# Nanobody swaps against a putative PTS IIB subunit

The target was the putative lactose/cellobiose-specific IIB subunit of a PTS system from Selenomonadaceae.

Target sequence: MIRRIVLICSAGVSTNMLVRRMEHEAARLGYPCSVTFYPIQEVKEASQFADVMLLAPQSAFELAELQVKYPNVKSAVIPKDLYAGIDAVKILDLAQKIVGDY

Starting nanobody, numbered sequentially: EVQLVESGGGLVQPGGSLRLSCAASGFTDDDYVMYWVRQAPGKGLEWVSEINIGHNRAKYPQSVRGRFTISRDNAKNTLYLQMNSLRPEDTAVYYCAKNKLYDGVVVSGPGEFVRGQGTLVTVSS

This is the structural model for those sequences.
């Protein structure tokens, strides 16, 4: 099953680098997934597409807000240190754990 | 099965105090977050307090900081919200909620979020 991992973040160099590194790590692991980003303005569309939504820490979403507005998709805010370091290995691992793919 | 039951709501005057309770049962997770959210008439949900059970650390948005205190009695498996200096804008249905943690990260969504039926708080003269 191909997992649809969605990042909610602004476009930019850091976002493109994170997507590329996550795709590289998934390929290294043989993990069938797609990694796509959506801007915050398109989070509703993203929520309907994603198996898991990972939100940039600057997105300003709180857990309770995500639970109310997008109750049908698993979502989490990426820890600040992982996002700032573009730690694709740990961010992909988080996504896998959330969807139950160990 | 996880069950959360809120109580303690009612009518209170501006400047008054009220203590909400949430009886929790039916879960075995070691790490989780409990919190209170509220929904004012005609508005969306607003987060009003959060406590991480593993760290016993509480957080509040600015709208309630200094007035609301979240706490837990582990022996009774009960979550509390002490609300002081209440204002008419605090009028809402208050819900107790729970999420578990994945490596210290809170996850929302299907099977991750549980809340109770809510308890009404009305702040009015």
């Amino acid at each position: 099953m191909i997992r649809r991992i969605v990042l909610i973040c602004s476009a930019g160099v850091s976002t493109n680098m994170l997507v590329r590194r996550m795709e590289h790590e998934a390929a290294r692991l043989g993990y069938p997934c797609s990694v796509t980003f959506y801007p915050i303005q398109e989070v509703k569309e993203a929520s309907q597409f994603a198996d898991v939504m990972l939100l940039a820490p600057q997105s300003a979403f709180e857990l309770a807000e995500l639970q109310v507005k997008y109750p049908n998709v698993k979502s989490a805010v990426i820890p600040k240190d992982l996002y700032a370091g573009i730690d694709a290995v740990k961010i992909l691992d988080l996504a896998q754990k959330i969807v139950g793919d160990y | 099965e996880v069950q959360l039951v809120e109580s303690g709501g009612g009518l209170v005057q501006p400047g008054g105090s009220l203590r909400l309770s949430c009886a929790a049962s039916g879960f075995t997770d070691d790490d989780y977050v409990m919190y209170w959210v509220r929904q004012a008439p005609g508005k969306g949900l607003e987060w009003v307090s959060e406590i991480n059970i593993g760290h016993n650390r509480a957080k509040y948005p600015q709208s309630v900081r200094g007035r609301f205190t979240i706490s837990r009695d582990n022996a009774k498996n009960t979550l509390y919200l002490q609300m002081n200096s209440l204002r008419p804008e605090d009028t809402a249905v208050y819900y107790c909620a729970k999420n578990k943690l994945y490596d210290g990260v809170v996850v929302s969504g299907p099977g991750e979020f549980v809340r109770g039926q809510g308890t009404l708080v009305t702040v009015s003269s």

All structures and binding effects came from computation rather than measurement.

## CDR1 and central CDR3

Predicted engagement of the target waned with Y35F+D103N. The swaps removed a hydroxyl from CDR1 and a negative charge from CDR3. Neither this candidate nor the starting nanobody could be placed reliably on the target, so no contacts explained the decline. The starting nanobody remained the template, the best design so far.

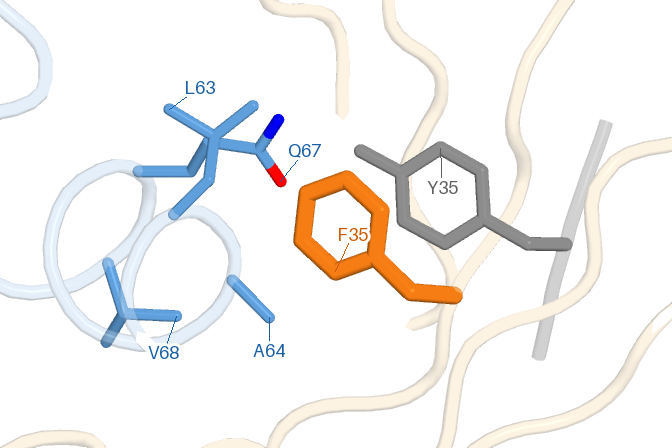
Y35F is shown with the old side chain gray, the new one orange, and target Leu63, Ala64, Gln67 and Val68 blue. In every panel, a dashed line is a polar contact in that particular model; the description keeps to bonds found in a majority of the models.

The computed effect of V107F on binding was detrimental. An aromatic ring may have been too bulky at this CDR3 position, but the binding geometry was uncertain both before and after the swap.

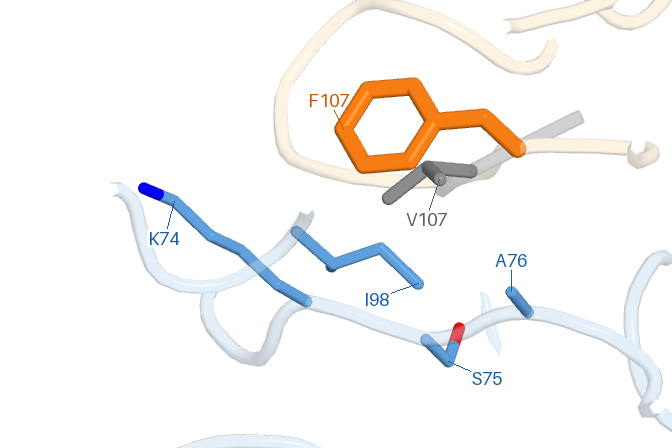
V107F is shown with target Lys74, Ser75, Ala76 and Ile98.

The predicted effect of S108A, also in CDR3, was stronger binding. A well-defined complex emerged, in which binder Ala108 rested against target Leu66 and Gln67 and shared a backbone-to-backbone hydrogen bond with target Ser75. Without a reliable earlier structure, the reason that losing the hydroxyl helped was unclear. This candidate became the template.

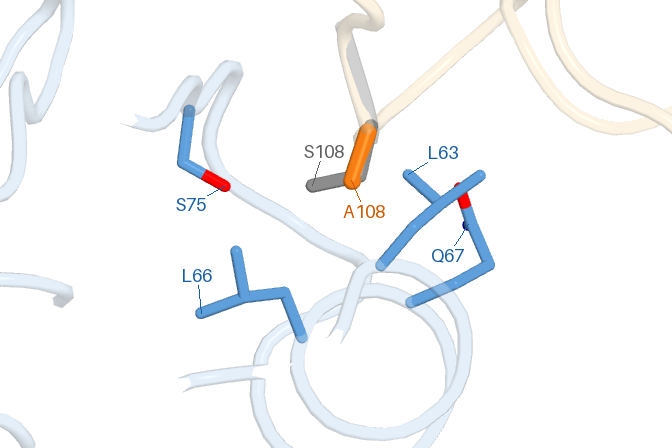
S108A is shown with target Leu63, Leu66, Gln67 and Ser75.

## The CDRs around target Leu63 and Gln67

In modelled binding, the V106A candidate outperformed the template. This CDR3 residue touched target Leu63 as either valine or alanine, while binder Pro110 lost contact with target Pro71. The smaller side chain may have let the loop settle differently while preserving a nonpolar contact. V106A was carried forward alongside S108A.

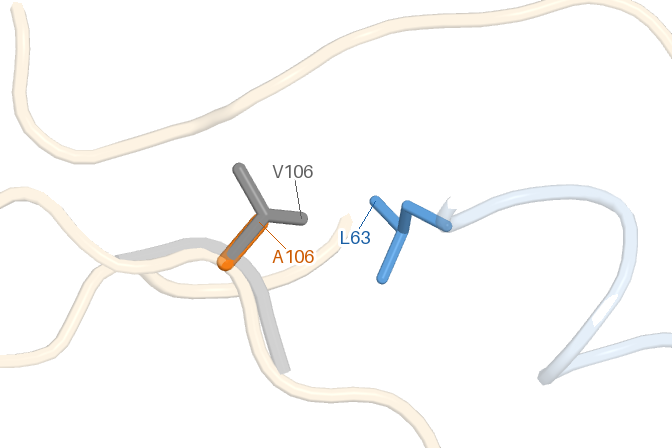
V106A is shown with target Leu63.

The N99H candidate, altered at the start of CDR3, looked like a worse binder than the template in the prediction. Binder Asn99 had leaned on target Leu63 and hydrogen-bonded to target Gln67. Histidine touched both but lacked the hydrogen bond, a plausible cost of replacing the amide with a ring. Binder Glu50 also lost packing against target Leu63, although binder Glu112 gained packing against target Lys74.

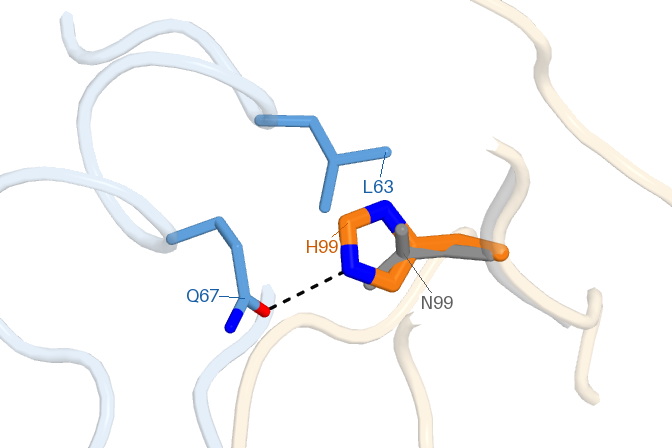
N99H is shown with target Leu63 and Gln67.

Predicted engagement waned sharply with E50L+A108I, and the nanobody no longer had a dependable placement. In the template, CDR2 Glu50 had packed against target Leu63 and Ala64 and hydrogen-bonded to their backbone, despite the nearby negative charge of target Glu62. A leucine side chain could not supply those bonds, and isoleucine may have crowded the space that binder Ala108 occupied beside target Leu66 and Gln67. Either swap could have been responsible.

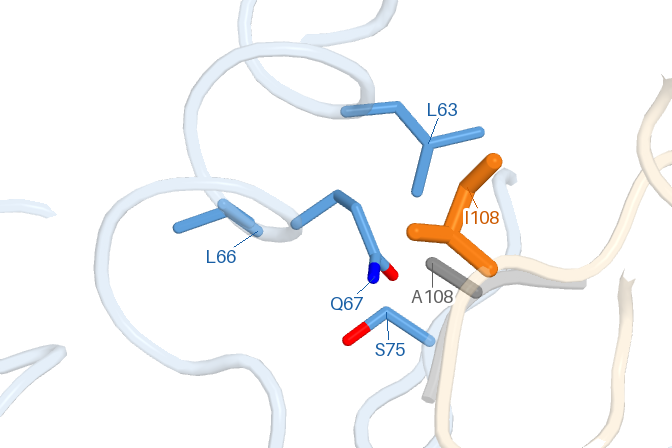
A108I is shown with target Leu63, Leu66, Gln67 and Ser75.

The computed effect of Y35V on binding was strongly detrimental. Valine preserved this CDR1 position's contact with target Ala64, but binder Glu50 lost its packing and hydrogen bond with target Leu63, and binder Asn99 lost its bond to target Gln67. New packing between binder Glu112 and target Lys74 did not compensate. The large tyrosine probably helped to position neighboring polar side chains.

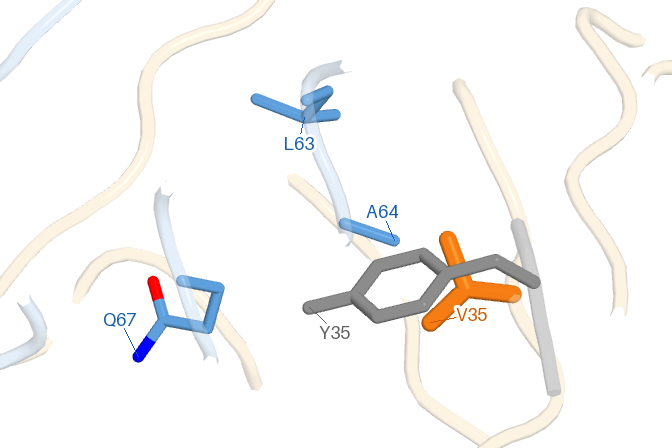
Y35V is shown with target Leu63, Ala64 and Gln67.

## CDR3 beside target Pro71 to Ser75

The expected effect of G109T was much weaker binding. The backbone of binder Gly109 had hydrogen-bonded to target Gln67, whereas the threonine candidate yielded no trustworthy complex. Glycine fits tight spaces and unusual backbone angles, and a branched side chain may have been incompatible with the loop's shape.

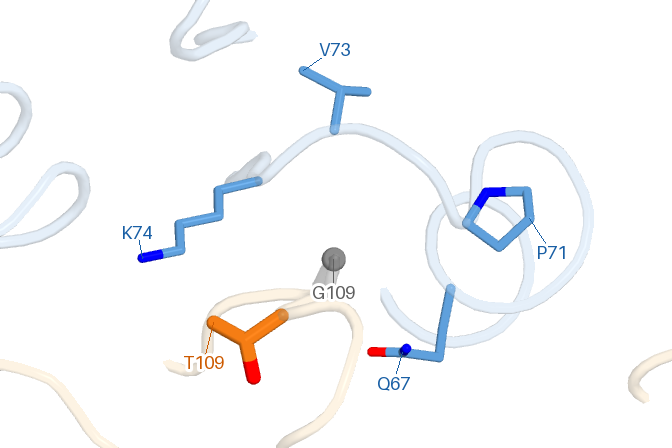
G109T is shown with target Gln67, Pro71, Val73 and Lys74.

In modelled binding, P110G+E112S underperformed the template by a wide margin. Binder Pro110 had lain against target Asn72, Val73 and Lys74, and glycine exchanged that packing for a backbone-to-backbone hydrogen bond with target Pro71. Binder Glu112 had formed a salt bridge with target Lys74, whereas the short, neutral serine found no lasting partner. Binder Glu50 also stopped packing against target Leu63. The losses of shape fit and charge pairing may both have mattered.

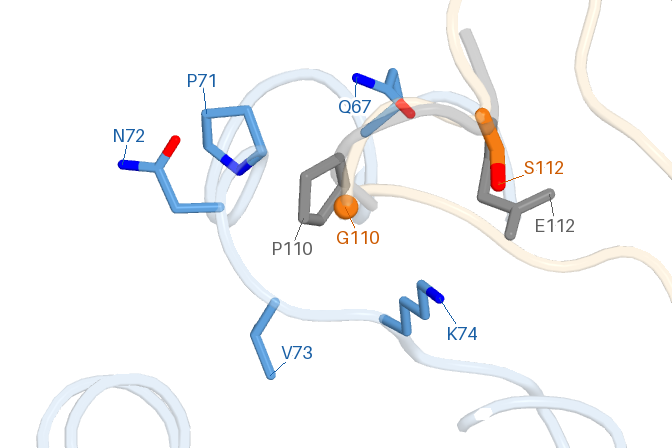
P110G+E112S is shown with target Gln67, Pro71, Asn72, Val73 and Lys74.

The A108S candidate, which restored the original serine, looked neither better nor worse than the template in predicted binding. Serine kept alanine's contacts and added a hydrogen bond to the backbone of target Ser75, perhaps offset by the cost of removing its hydroxyl from water. Alanine's earlier advantage was thus not evident with V106A present, suggesting that it depended on the surrounding loop. The template retained Ala108.

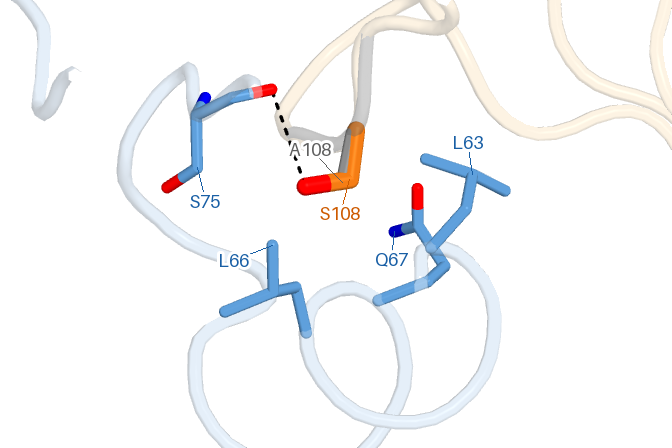
A108S is shown with target Leu63, Leu66, Gln67 and Ser75.

Computed engagement waned with P110G alone. Glycine again traded proline's packing for a backbone bond with target Pro71. New contacts from binder Val107 to target Lys74 and from binder Ala108 to target Leu63 did not make up the difference, so proline's ring probably contributed useful surface and rigidity. The milder decline than with P110G+E112S suggested that the salt bridge from binder Glu112 also had value.

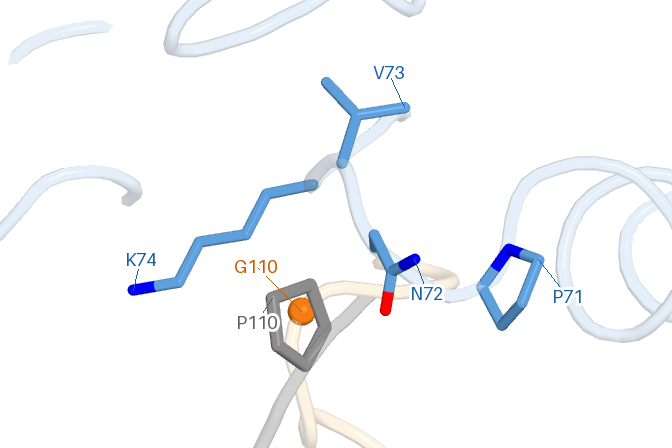
P110G is shown with target Pro71, Asn72, Val73 and Lys74.

## The interface rim and center

The predicted effect of R57G+F113M on binding was strongly favorable. Position 57 in CDR2 made no persistent target contact as either arginine or glycine, and position 113 in CDR3 met target Gln67 as either phenylalanine or methionine. Binder Glu50 gained packing against target Glu62, while binder Lys59 lost its salt bridge to that residue and binder Leu45 lost contact with target Val68. Flexible methionine may have fitted better, or glycine may have relaxed CDR2, but the contacts did not explain the gain or separate the swaps. Both entered the template.

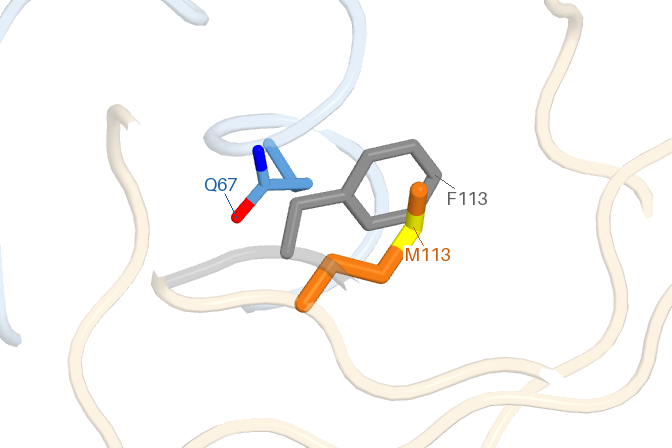
F113M is shown with target Gln67.

The predicted effect of D103N+A108K, both in CDR3, was far weaker binding, and the complex became poorly defined. Binder Asp103 had packed against target Lys97 and formed a salt bridge with it, while lying near the like-charged target Asp93. Asparagine removed the charge needed for that bridge, and lysine placed a long, charged chain where binder Ala108 had fitted against target Leu66 and Gln67. Their separate costs remained unknown.

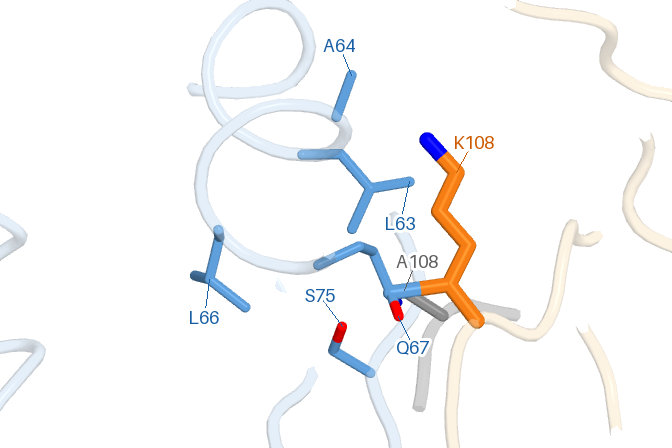
A108K is shown with target Leu63, Ala64, Leu66, Gln67 and Ser75.

The Y35G candidate fell far short of the template in modelled binding. CDR1 Tyr35 had covered target Leu63 and Ala64, whereas glycine held no stable contact. Binder Glu50 also lost its packing against target Glu62, Leu63 and Ala64. Binder Lys59 regained its salt bridge to target Glu62 and binder Pro110 touched target Pro71 again, but these did not offset the losses. As with Y35V, tyrosine appeared to have supported its neighbors.

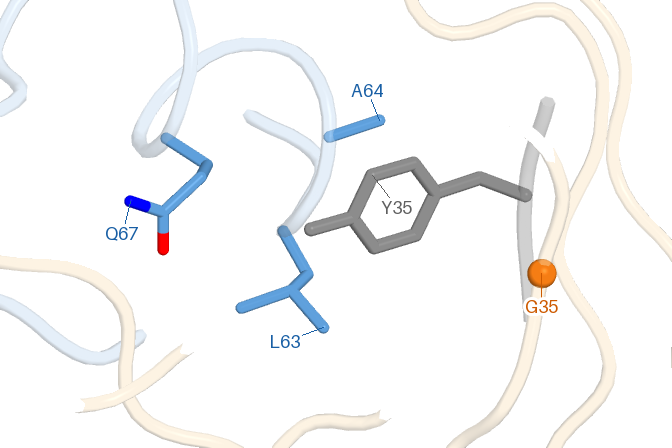
Y35G is shown with target Leu63, Ala64 and Gln67.

In the prediction, the V105I candidate looked like about as good a binder as the template. Both side chains at this CDR3 position sat against target Pro79 and Leu94. That nonpolar patch apparently accepted an extra carbon without rewarding it, and the template kept Val105.

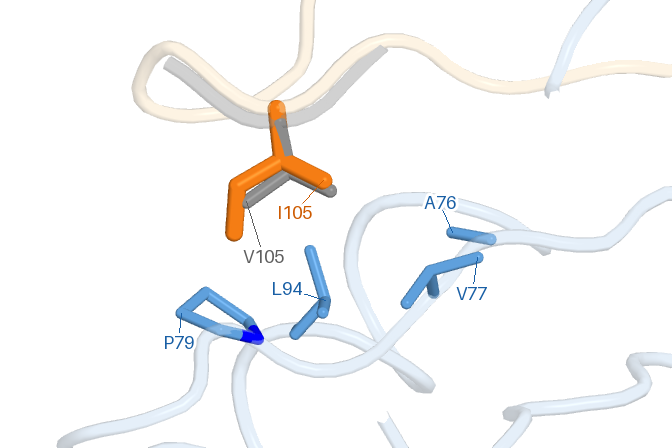
V105I is shown with target Ala76, Val77, Pro79 and Leu94.

Predicted engagement dropped steeply with N99Q. Like asparagine, glutamine touched target Leu63 and hydrogen-bonded to target Gln67, so its own contacts did not explain the result. Elsewhere, binder Tyr35, Glu50 and Tyr102 lost packing against target Leu63, Glu62 and Lys97, respectively, while binder Leu45 reached target Val68 and binder Trp47 reached target Glu62. The longer amide may have kept its bond only by shifting the surrounding interface.

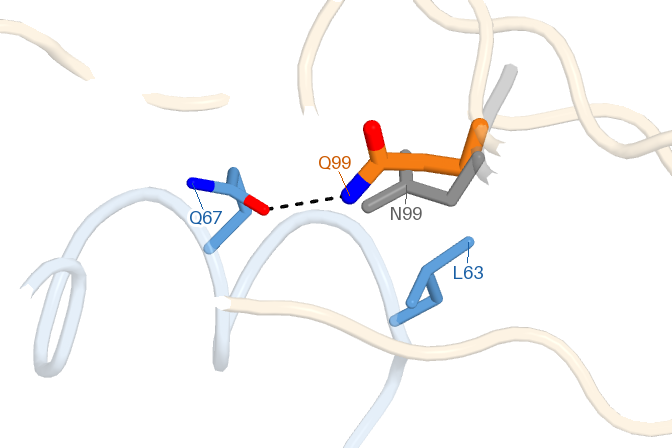
N99Q is shown with target Leu63 and Gln67.

## The whole interface

The best design carried R57G+V106A+S108A+F113M. It was predicted to bind far better than the starting nanobody, through a confidently modelled interface.

Final sequence: EVQLVESGGGLVQPGGSLRLSCAASGFTDDDYVMYWVRQAPGKGLEWVSEINIGHNGAKYPQSVRGRFTISRDNAKNTLYLQMNSLRPEDTAVYYCAKNKLYDGVAVAGPGEMVRGQGTLVTVSS

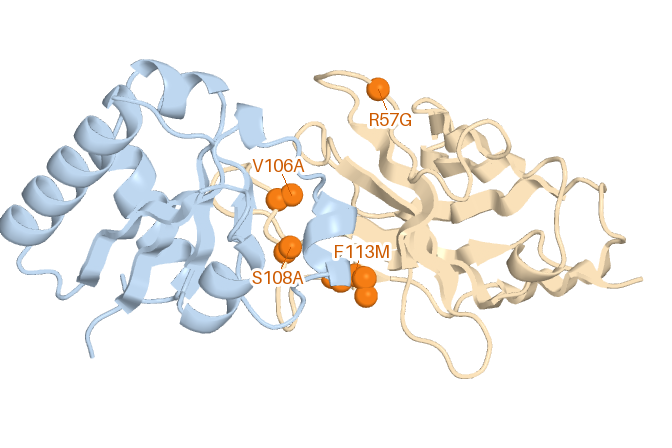
The final complex is shown with the target pale blue, the binder pale orange, and side chains that differ from the start as orange spheres.

Around target Leu63, Ala64 and Gln67, the predictions favored a binder with a large aromatic Tyr35, a short amide at Asn99 and a small Ala106. Binder Glu50 supplied hydrogen bonds to the target backbone, although it was never changed alone. Binder position 108 suited alanine, or serine once Ala106 was present, with its backbone paired to target Ser75. Next along CDR3, the preference was for compact Gly109, rigid Pro110 and acidic Glu112 opposite target Lys74. Binder Asp103 offered a similar charge pair to target Lys97, binder position 105 accepted valine or isoleucine, and binder Gly57 and Met113 were favored as a pair.

The predictions argued against shrinking binder Tyr35, enlarging binder Asn99, Val107 or Gly109, and replacing binder Pro110 with glycine. They also disfavored bulk at binder position 108 combined with the loss of an acidic contact. Overall, they favored small side chains in central CDR3 and the preservation of neighboring contacts over the addition of a single hydrogen bond.